The target was a DUF5753 domain-containing protein from Streptomyces. Its binding site was almost entirely helical, with aromatic and aliphatic side chains interspersed among polar ones.

Target sequence: MAAAESRRAEQLQVLKEFVAKAQEAERVAYSRPDPWGDDENGWMTGAGPVMTTLWTASGNVMLLCDEALHEPVRLYGYALNQAVWRDIGDTEVNEHLETHKTAFMTAARKSLASG

Starting sequence of the 67-residue minibinder: SEELKRQFLELLEEAKKKIREAKTQEEKVALAKAFFAEFGKILQKLPSKEADKAFDKGLKEVYALLR

Predicted structure:
Amino acid sequence: MAAAESRRAEQLQVLKEFVAKAQEAERVAYSRPDPWGDDENGWMTGAGPVMTTLWTASGNVMLLCDEALHEPVRLYGYALNQAVWRDIGDTEVNEHLETHKTAFMTAARKSLASG
Amino acid sequence: SEELKRQFLELLEEAKKKIREAKTQEEKVALAKAFFAEFGKILQKLPSKEADKAFDKGLKEVYALLR
Repeated sequence: MAAAESRRAEQLQVLKEFVAKAQEAERVAYSRPDPWGDDENGWMTGAGPVMTTLWTASGNVMLLCDEALHEPVRLYGYALNQAVWRDIGDTEVNEHLETHKTAFMTAARKSLASG
Repeated sequence: SEELKRQFLELLEEAKKKIREAKTQEEKVALAKAFFAEFGKILQKLPSKEADKAFDKGLKEVYALLR
């Protein structure tokens, strides 16, 4: 009983942290400079730490949360990374992210409901 | 670059060694968290596709040691 509650609380905390870091990465992807120009160093100073913390949060989901969350978190993280680095061709940022964000939220709700 | 990839591989192998030597599951998880914090700094400097590959490799190899 107490051990199961502690594990569930940790899983909730890990998911909350991932969501917060994903939202921060999303803001970075939407607010990147246009045109990209010579401002890459300024961008890197702001964007790099955000991506570092997102990958850390993603790893923690993989370690501590249900296996059903692993692929949705991985794919959403990849999509965020691609959007931040403009590795999305002609696709708009919101279009590139929306499917993966929705899939993650659906999987997270299911994971929390089954616990 | 090749230097970043080498740094990643060295970091990964060091982390795996520490995790294998750890005595408790809680210690192994703490070491895995520390590894993911460090490798993120390297991954942010790699091209997107290479960062994705490195993340996948690090995840799979570390997760295998936590089973």

All structures and effects on binding described here came from computational prediction, not from laboratory measurement.

At the start, the binder's second helix lay against target residues including Thr52, Trp55, Thr56 and Leu63, while its third helix met Trp55, Met62, His70, Tyr78 and Asp87. Each mutant was made from, and compared with, the current lead, meaning the best design up to that point.

In silico, the Tyr63→Gln mutant's affinity improved greatly over that of the starting design. In the third helix, the tyrosine had rested against target His70, whereas glutamine hydrogen-bonded to the backbone of target Met62. A flexible amide may have suited this spot better than a bulky ring, although contacts also shifted at binder Lys33 and Gln44. This mutant became the current lead.

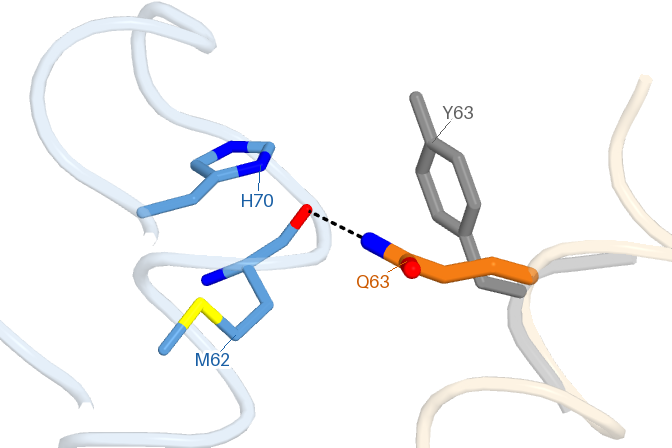
Tyr63→Gln is shown with the old side chain in gray, the new one in orange, and target Met62 and His70 in blue. Each close-up shows one of several predicted models, with close polar atoms joined by dashes; the discussion ignores those that don't recur across predictions.

The binder with Leu59→Val was predicted to bind far more avidly than the current lead. Both side chains touched target Met62 from the third helix. Elsewhere, binder Phe55 gained contact with target Arg74, and binder Lys33 lost it with target Leu64. Valine branches at the beta carbon, next to the backbone, and that shape may have let the helix settle more snugly. The substitution was kept.

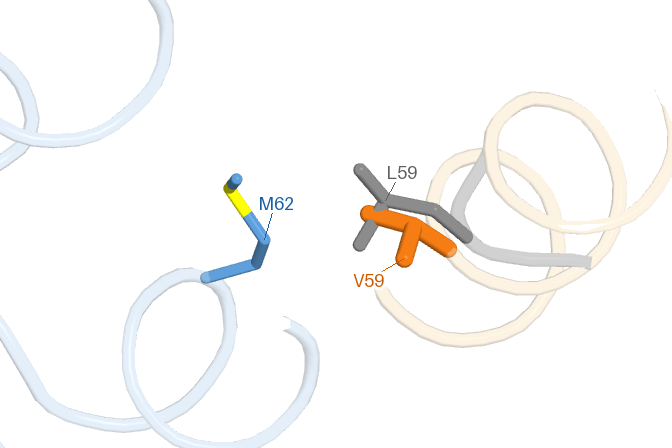
Leu59→Val is shown beside target Met62.

Where Phe36→Leu was made, computed affinity was preserved. This second-helix position kept its backbone hydrogen bond to target Thr56 and its packing against Gly59 and Leu63, and now reached Asn60 too. An aromatic ring therefore seemed unnecessary for covering this patch. With no clear gain, the lead retained phenylalanine.

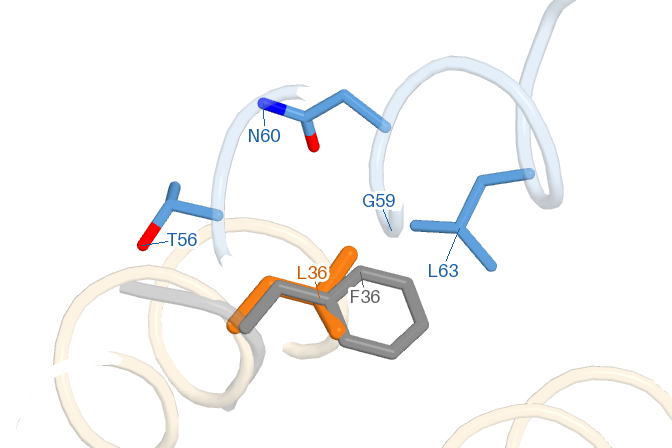
Phe36→Leu is shown with target Thr56, Gly59, Asn60 and Leu63.

The modelled affinity of the Gln44→Thr mutant was on par with that of the current lead. Glutamine, in the second helix, had lain against target Gly48, Met51 and Thr52. The shorter threonine kept Gly48, lost Met51 and hydrogen-bonded to Thr52, including its backbone. The polar gain plausibly offset the lost packing, and glutamine stayed.

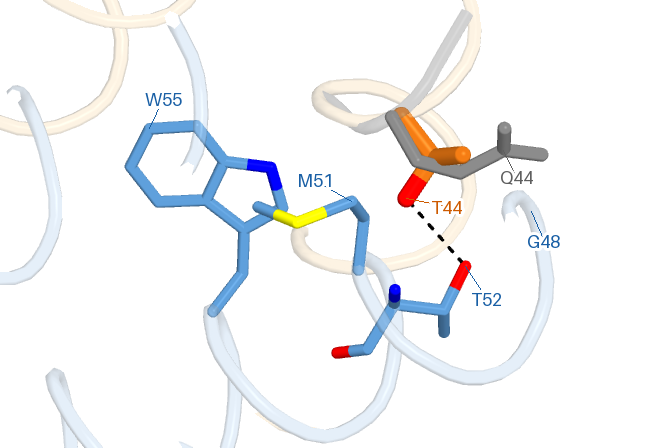
Gln44→Thr is shown with target Gly48, Met51, Thr52 and Trp55.

With Val59→Ile, the binder was expected to bind as avidly as the current lead, so valine remained. Contact with target Met62 persisted. Isoleucine is as large as leucine but beta-branched like valine, which suggested that shape mattered more than size here.

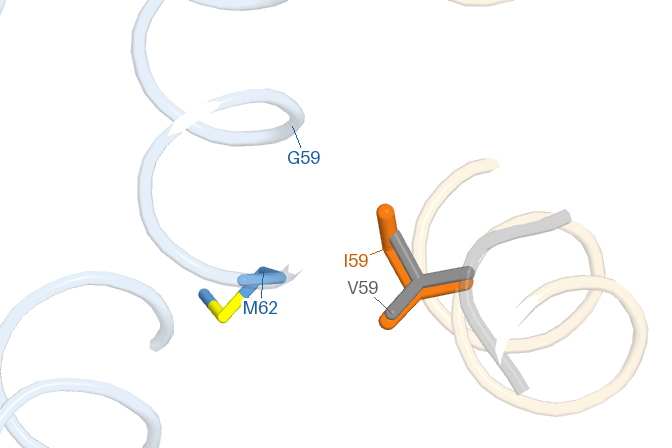
Val59→Ile is shown near target Gly59 and Met62.

When Leu43→His was introduced, predicted affinity fell sharply, and the mutant was set aside. Leucine had packed against target Trp55 from the second helix. Histidine still did so and even added a hydrogen bond to it, but binder Ala51 lost contact with Trp55, binder Gln44 left target Met51, and binder Phe36 lost its bond to target Thr56. A polar ring in this hydrophobic cluster probably cost more than the new bond returned.

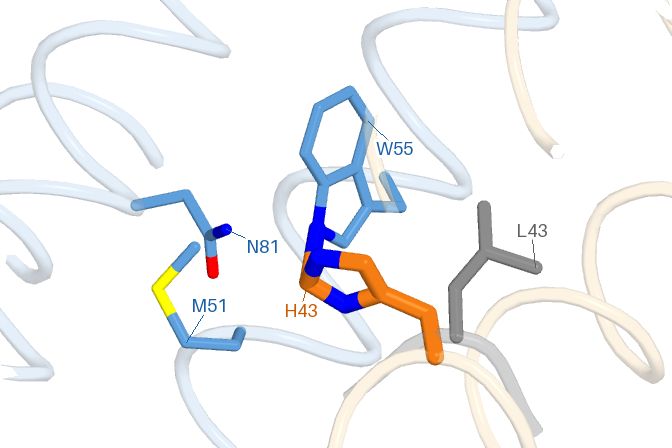
Leu43→His is shown with target Met51, Trp55 and Asn81.

In silico, the Gly40→Ile mutant's affinity declined steeply relative to the current lead. The glycine backbone, in the second helix, had hydrogen-bonded to target Thr52. The mutant could not be placed reliably on the target, so its contacts were unknown, but such a close approach may have left no room for a bulky side chain. Glycine was retained.

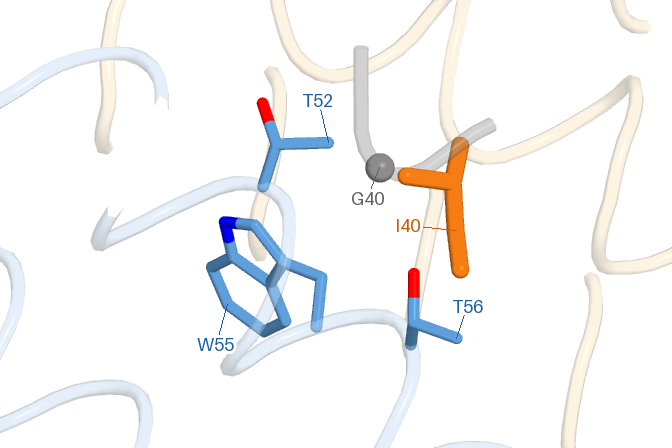
Gly40→Ile is shown with target Thr52, Trp55 and Thr56.

The binder carrying Asp52→Glu was predicted to bind more avidly than the current lead. Like aspartate, this third-helix glutamate leaned on target Tyr78, bonded to it through the binder backbone, and hydrogen-bonded to target Gln82. Those unchanged contacts did not explain the gain, though a new salt bridge between binder Asp56 and target Arg74 may have contributed. The substitution was carried forward.

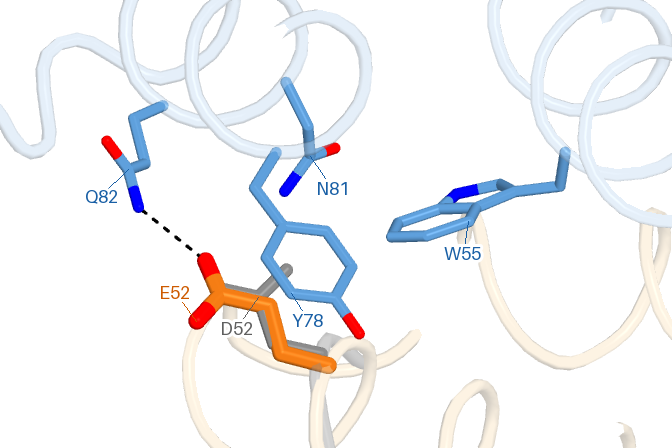
Asp52→Glu is shown among target Trp55, Tyr78, Asn81 and Gln82.

Where Leu43→Val was made, modelled affinity held steady. Valine maintained the packing against target Trp55, although binder Lys41 drew away from target Thr52. A smaller nonpolar side chain apparently sufficed beside the tryptophan. The lead kept leucine.

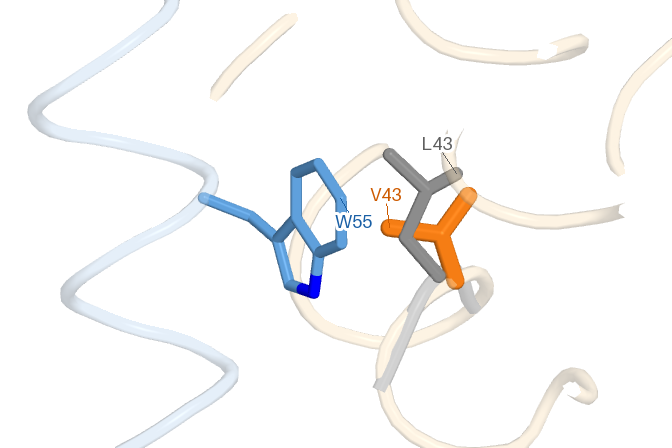
Leu43→Val is shown beside target Trp55.

The Lys33→His mutant's computed affinity matched that of the current lead. In the second helix, lysine had formed a salt bridge with target Glu10. Histidine instead hydrogen-bonded to target Asn60 and nestled against it, Leu63 and Leu64, while binder Gly40 lost its bond to target Thr52. The exchange appeared roughly even and was not adopted.

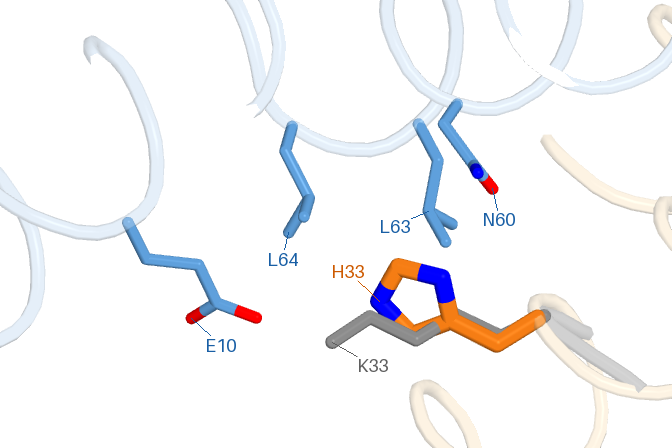
Lys33→His is shown with target Glu10, Asn60, Leu63 and Leu64.

The binder with Lys41→Leu was expected to hold the target about as tightly as the current lead. Either side chain touched target Thr52 from the second helix, suggesting that this contact did not depend on charge. The bond from binder Gly40 to that threonine was again lost, and lysine stayed.

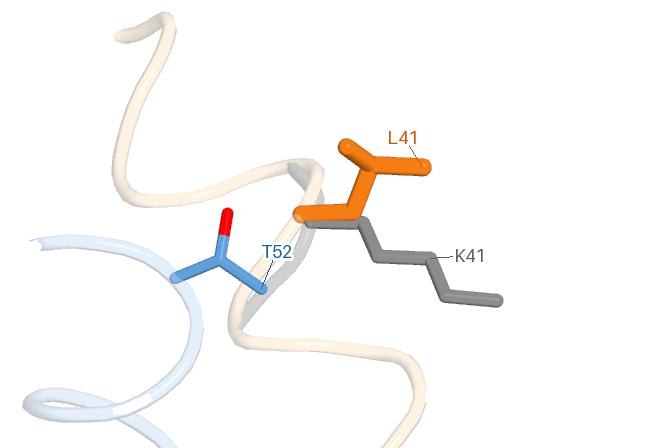
Lys41→Leu is shown next to target Thr52.

With Glu52→Gln in place, predicted affinity was maintained. The neutral amide reproduced glutamate's contacts with target Tyr78 and Gln82. Since both residues are a methylene longer than aspartate, reach seemed a likelier source of the earlier gain than charge. Glutamate remained in the lead.

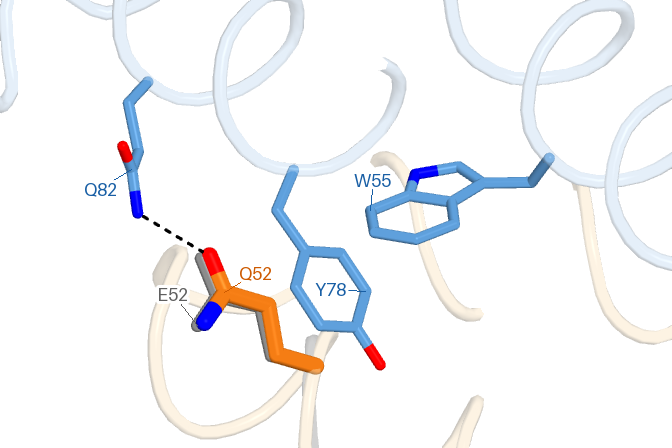
Glu52→Gln is shown with target Trp55, Tyr78 and Gln82.

In silico, the Phe36→Ile mutant's affinity was level with that of the current lead. Isoleucine preserved phenylalanine's contacts and added packing against target Thr56 and Asn60, while binder Gly40 and Lys41 lost their contacts with target Thr52. As with leucine, a different hydrophobic shape seemed to serve equally well, and the lead was unchanged.

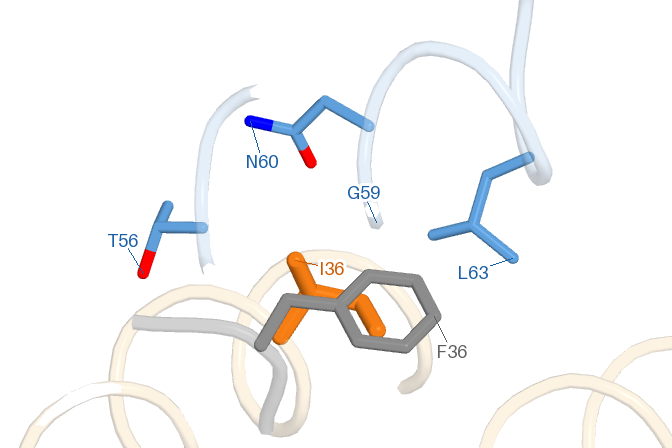
Phe36→Ile is shown with target Thr56, Gly59, Asn60 and Leu63.

The binder bearing Phe39→Arg was predicted to bind far less avidly than the current lead. Phenylalanine, in the second helix, had lain against target Trp55, whereas arginine hydrogen-bonded to that residue's backbone. Binder Phe36, Lys41 and Gln44 also lost contacts with target Thr56, Thr52 and Met51, respectively. Replacing a hydrophobic ring with a charge probably unsettled this stretch of helix, and the mutant was dropped.

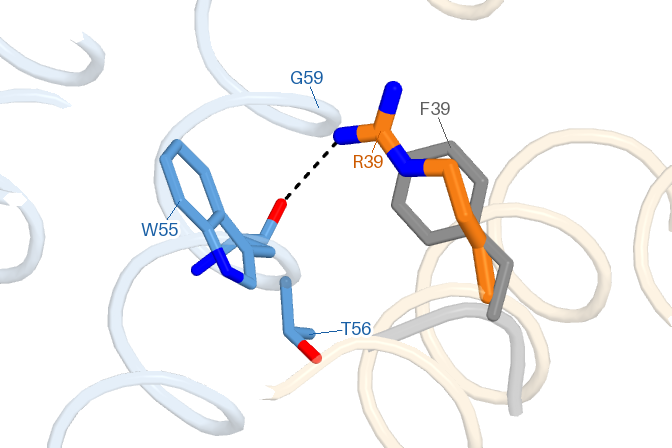
Phe39→Arg is shown with target Trp55, Thr56 and Gly59.

Where Ala32→Val was made, computed affinity was essentially unchanged. Both residues met target Leu63 from the second helix, and binder Phe36 picked up contact with target Asn60. There appeared to be room for the extra bulk but no reward for it, so alanine stayed.

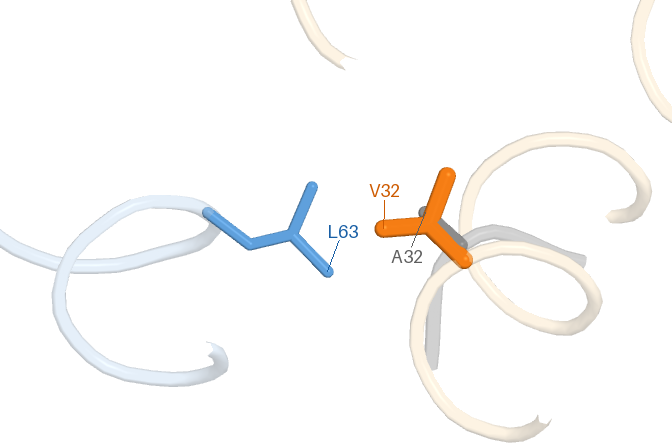
Ala32→Val is shown beside target Leu63.

The modelled affinity of the Lys33→Met mutant was comparable to that of the current lead. Methionine gave up the salt bridge to target Glu10 and settled against target Asn60 and Leu64. As with histidine, local packing seemed able to stand in for the charge pair. Lysine was retained.

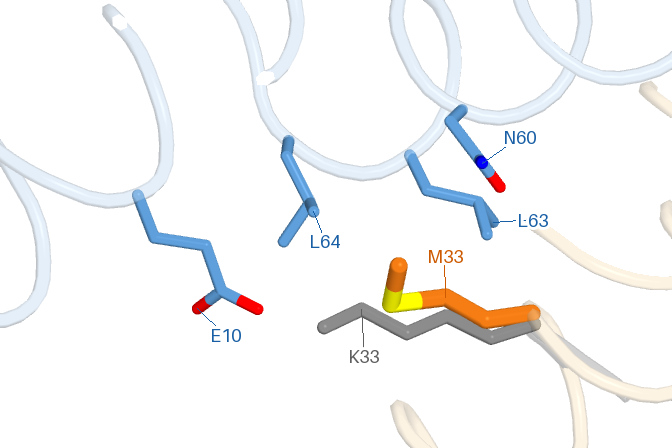
Lys33→Met is shown with target Glu10, Asn60, Leu63 and Leu64.

With Leu43→His, now made in the lead containing Glu52, the binder was expected to bind less avidly. Where leucine had packed against target Trp55, histidine only grazed it. Binder Lys41 lost contact with target Thr52, as did binder Gln44 with target Met51 and Thr52. This again pointed to a preference for a nonpolar side chain, and leucine was kept.

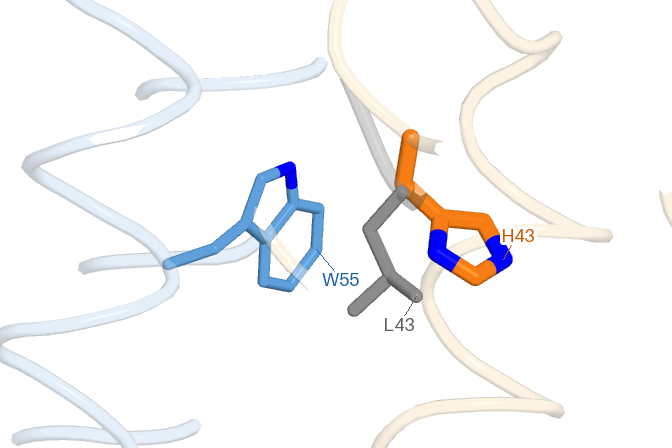
Leu43→His is shown beside target Trp55.

The best design overall combined Tyr63→Gln + Leu59→Val + Asp52→Glu. Its predicted binding was far better than that of the starting design, and its interface was modelled with confidence.

Final sequence: SEELKRQFLELLEEAKKKIREAKTQEEKVALAKAFFAEFGKILQKLPSKEAEKAFDKGVKEVQALLR

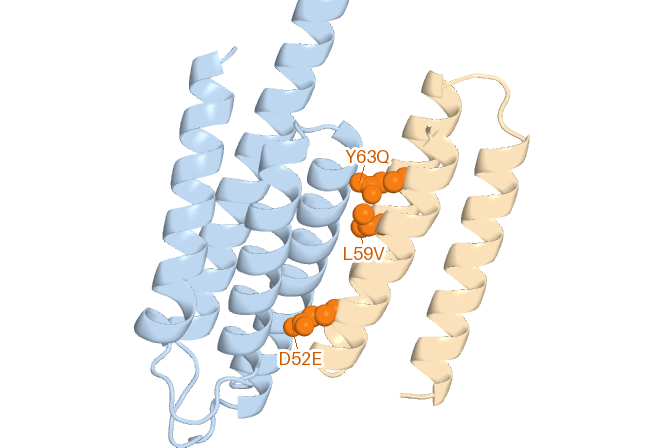
The whole final complex is shown with the target in pale blue, the binder in pale orange, and side chains that differ from the start as orange spheres.

For this target, the predictions favored a hydrophobic cluster around target Trp55, supplied by binder Phe39, Leu43, Ala51 and Phe55, with valine also acceptable at position 43. Near target Leu63, they accepted alanine or valine at binder position 32, and phenylalanine, leucine or isoleucine at 36. Beside target Met62, they preferred beta-branched valine or isoleucine at binder position 59, and a glutamine at 63 able to bond to the target backbone. Facing target Tyr78 and Gln82, binder position 52 fared best with the length of glutamate or glutamine.

Binder positions 33, 41 and 44 tolerated the alternatives tried. Binder Ser48 and Asp56 supplied polar contacts to target Asp87 and Arg74, respectively, but like Ala51, Phe55 and Leu66 they were never varied, so their importance remained untested. The changes to avoid, according to the predictions, were arginine at binder position 39, histidine at 43, and a bulky residue such as isoleucine in place of Gly40.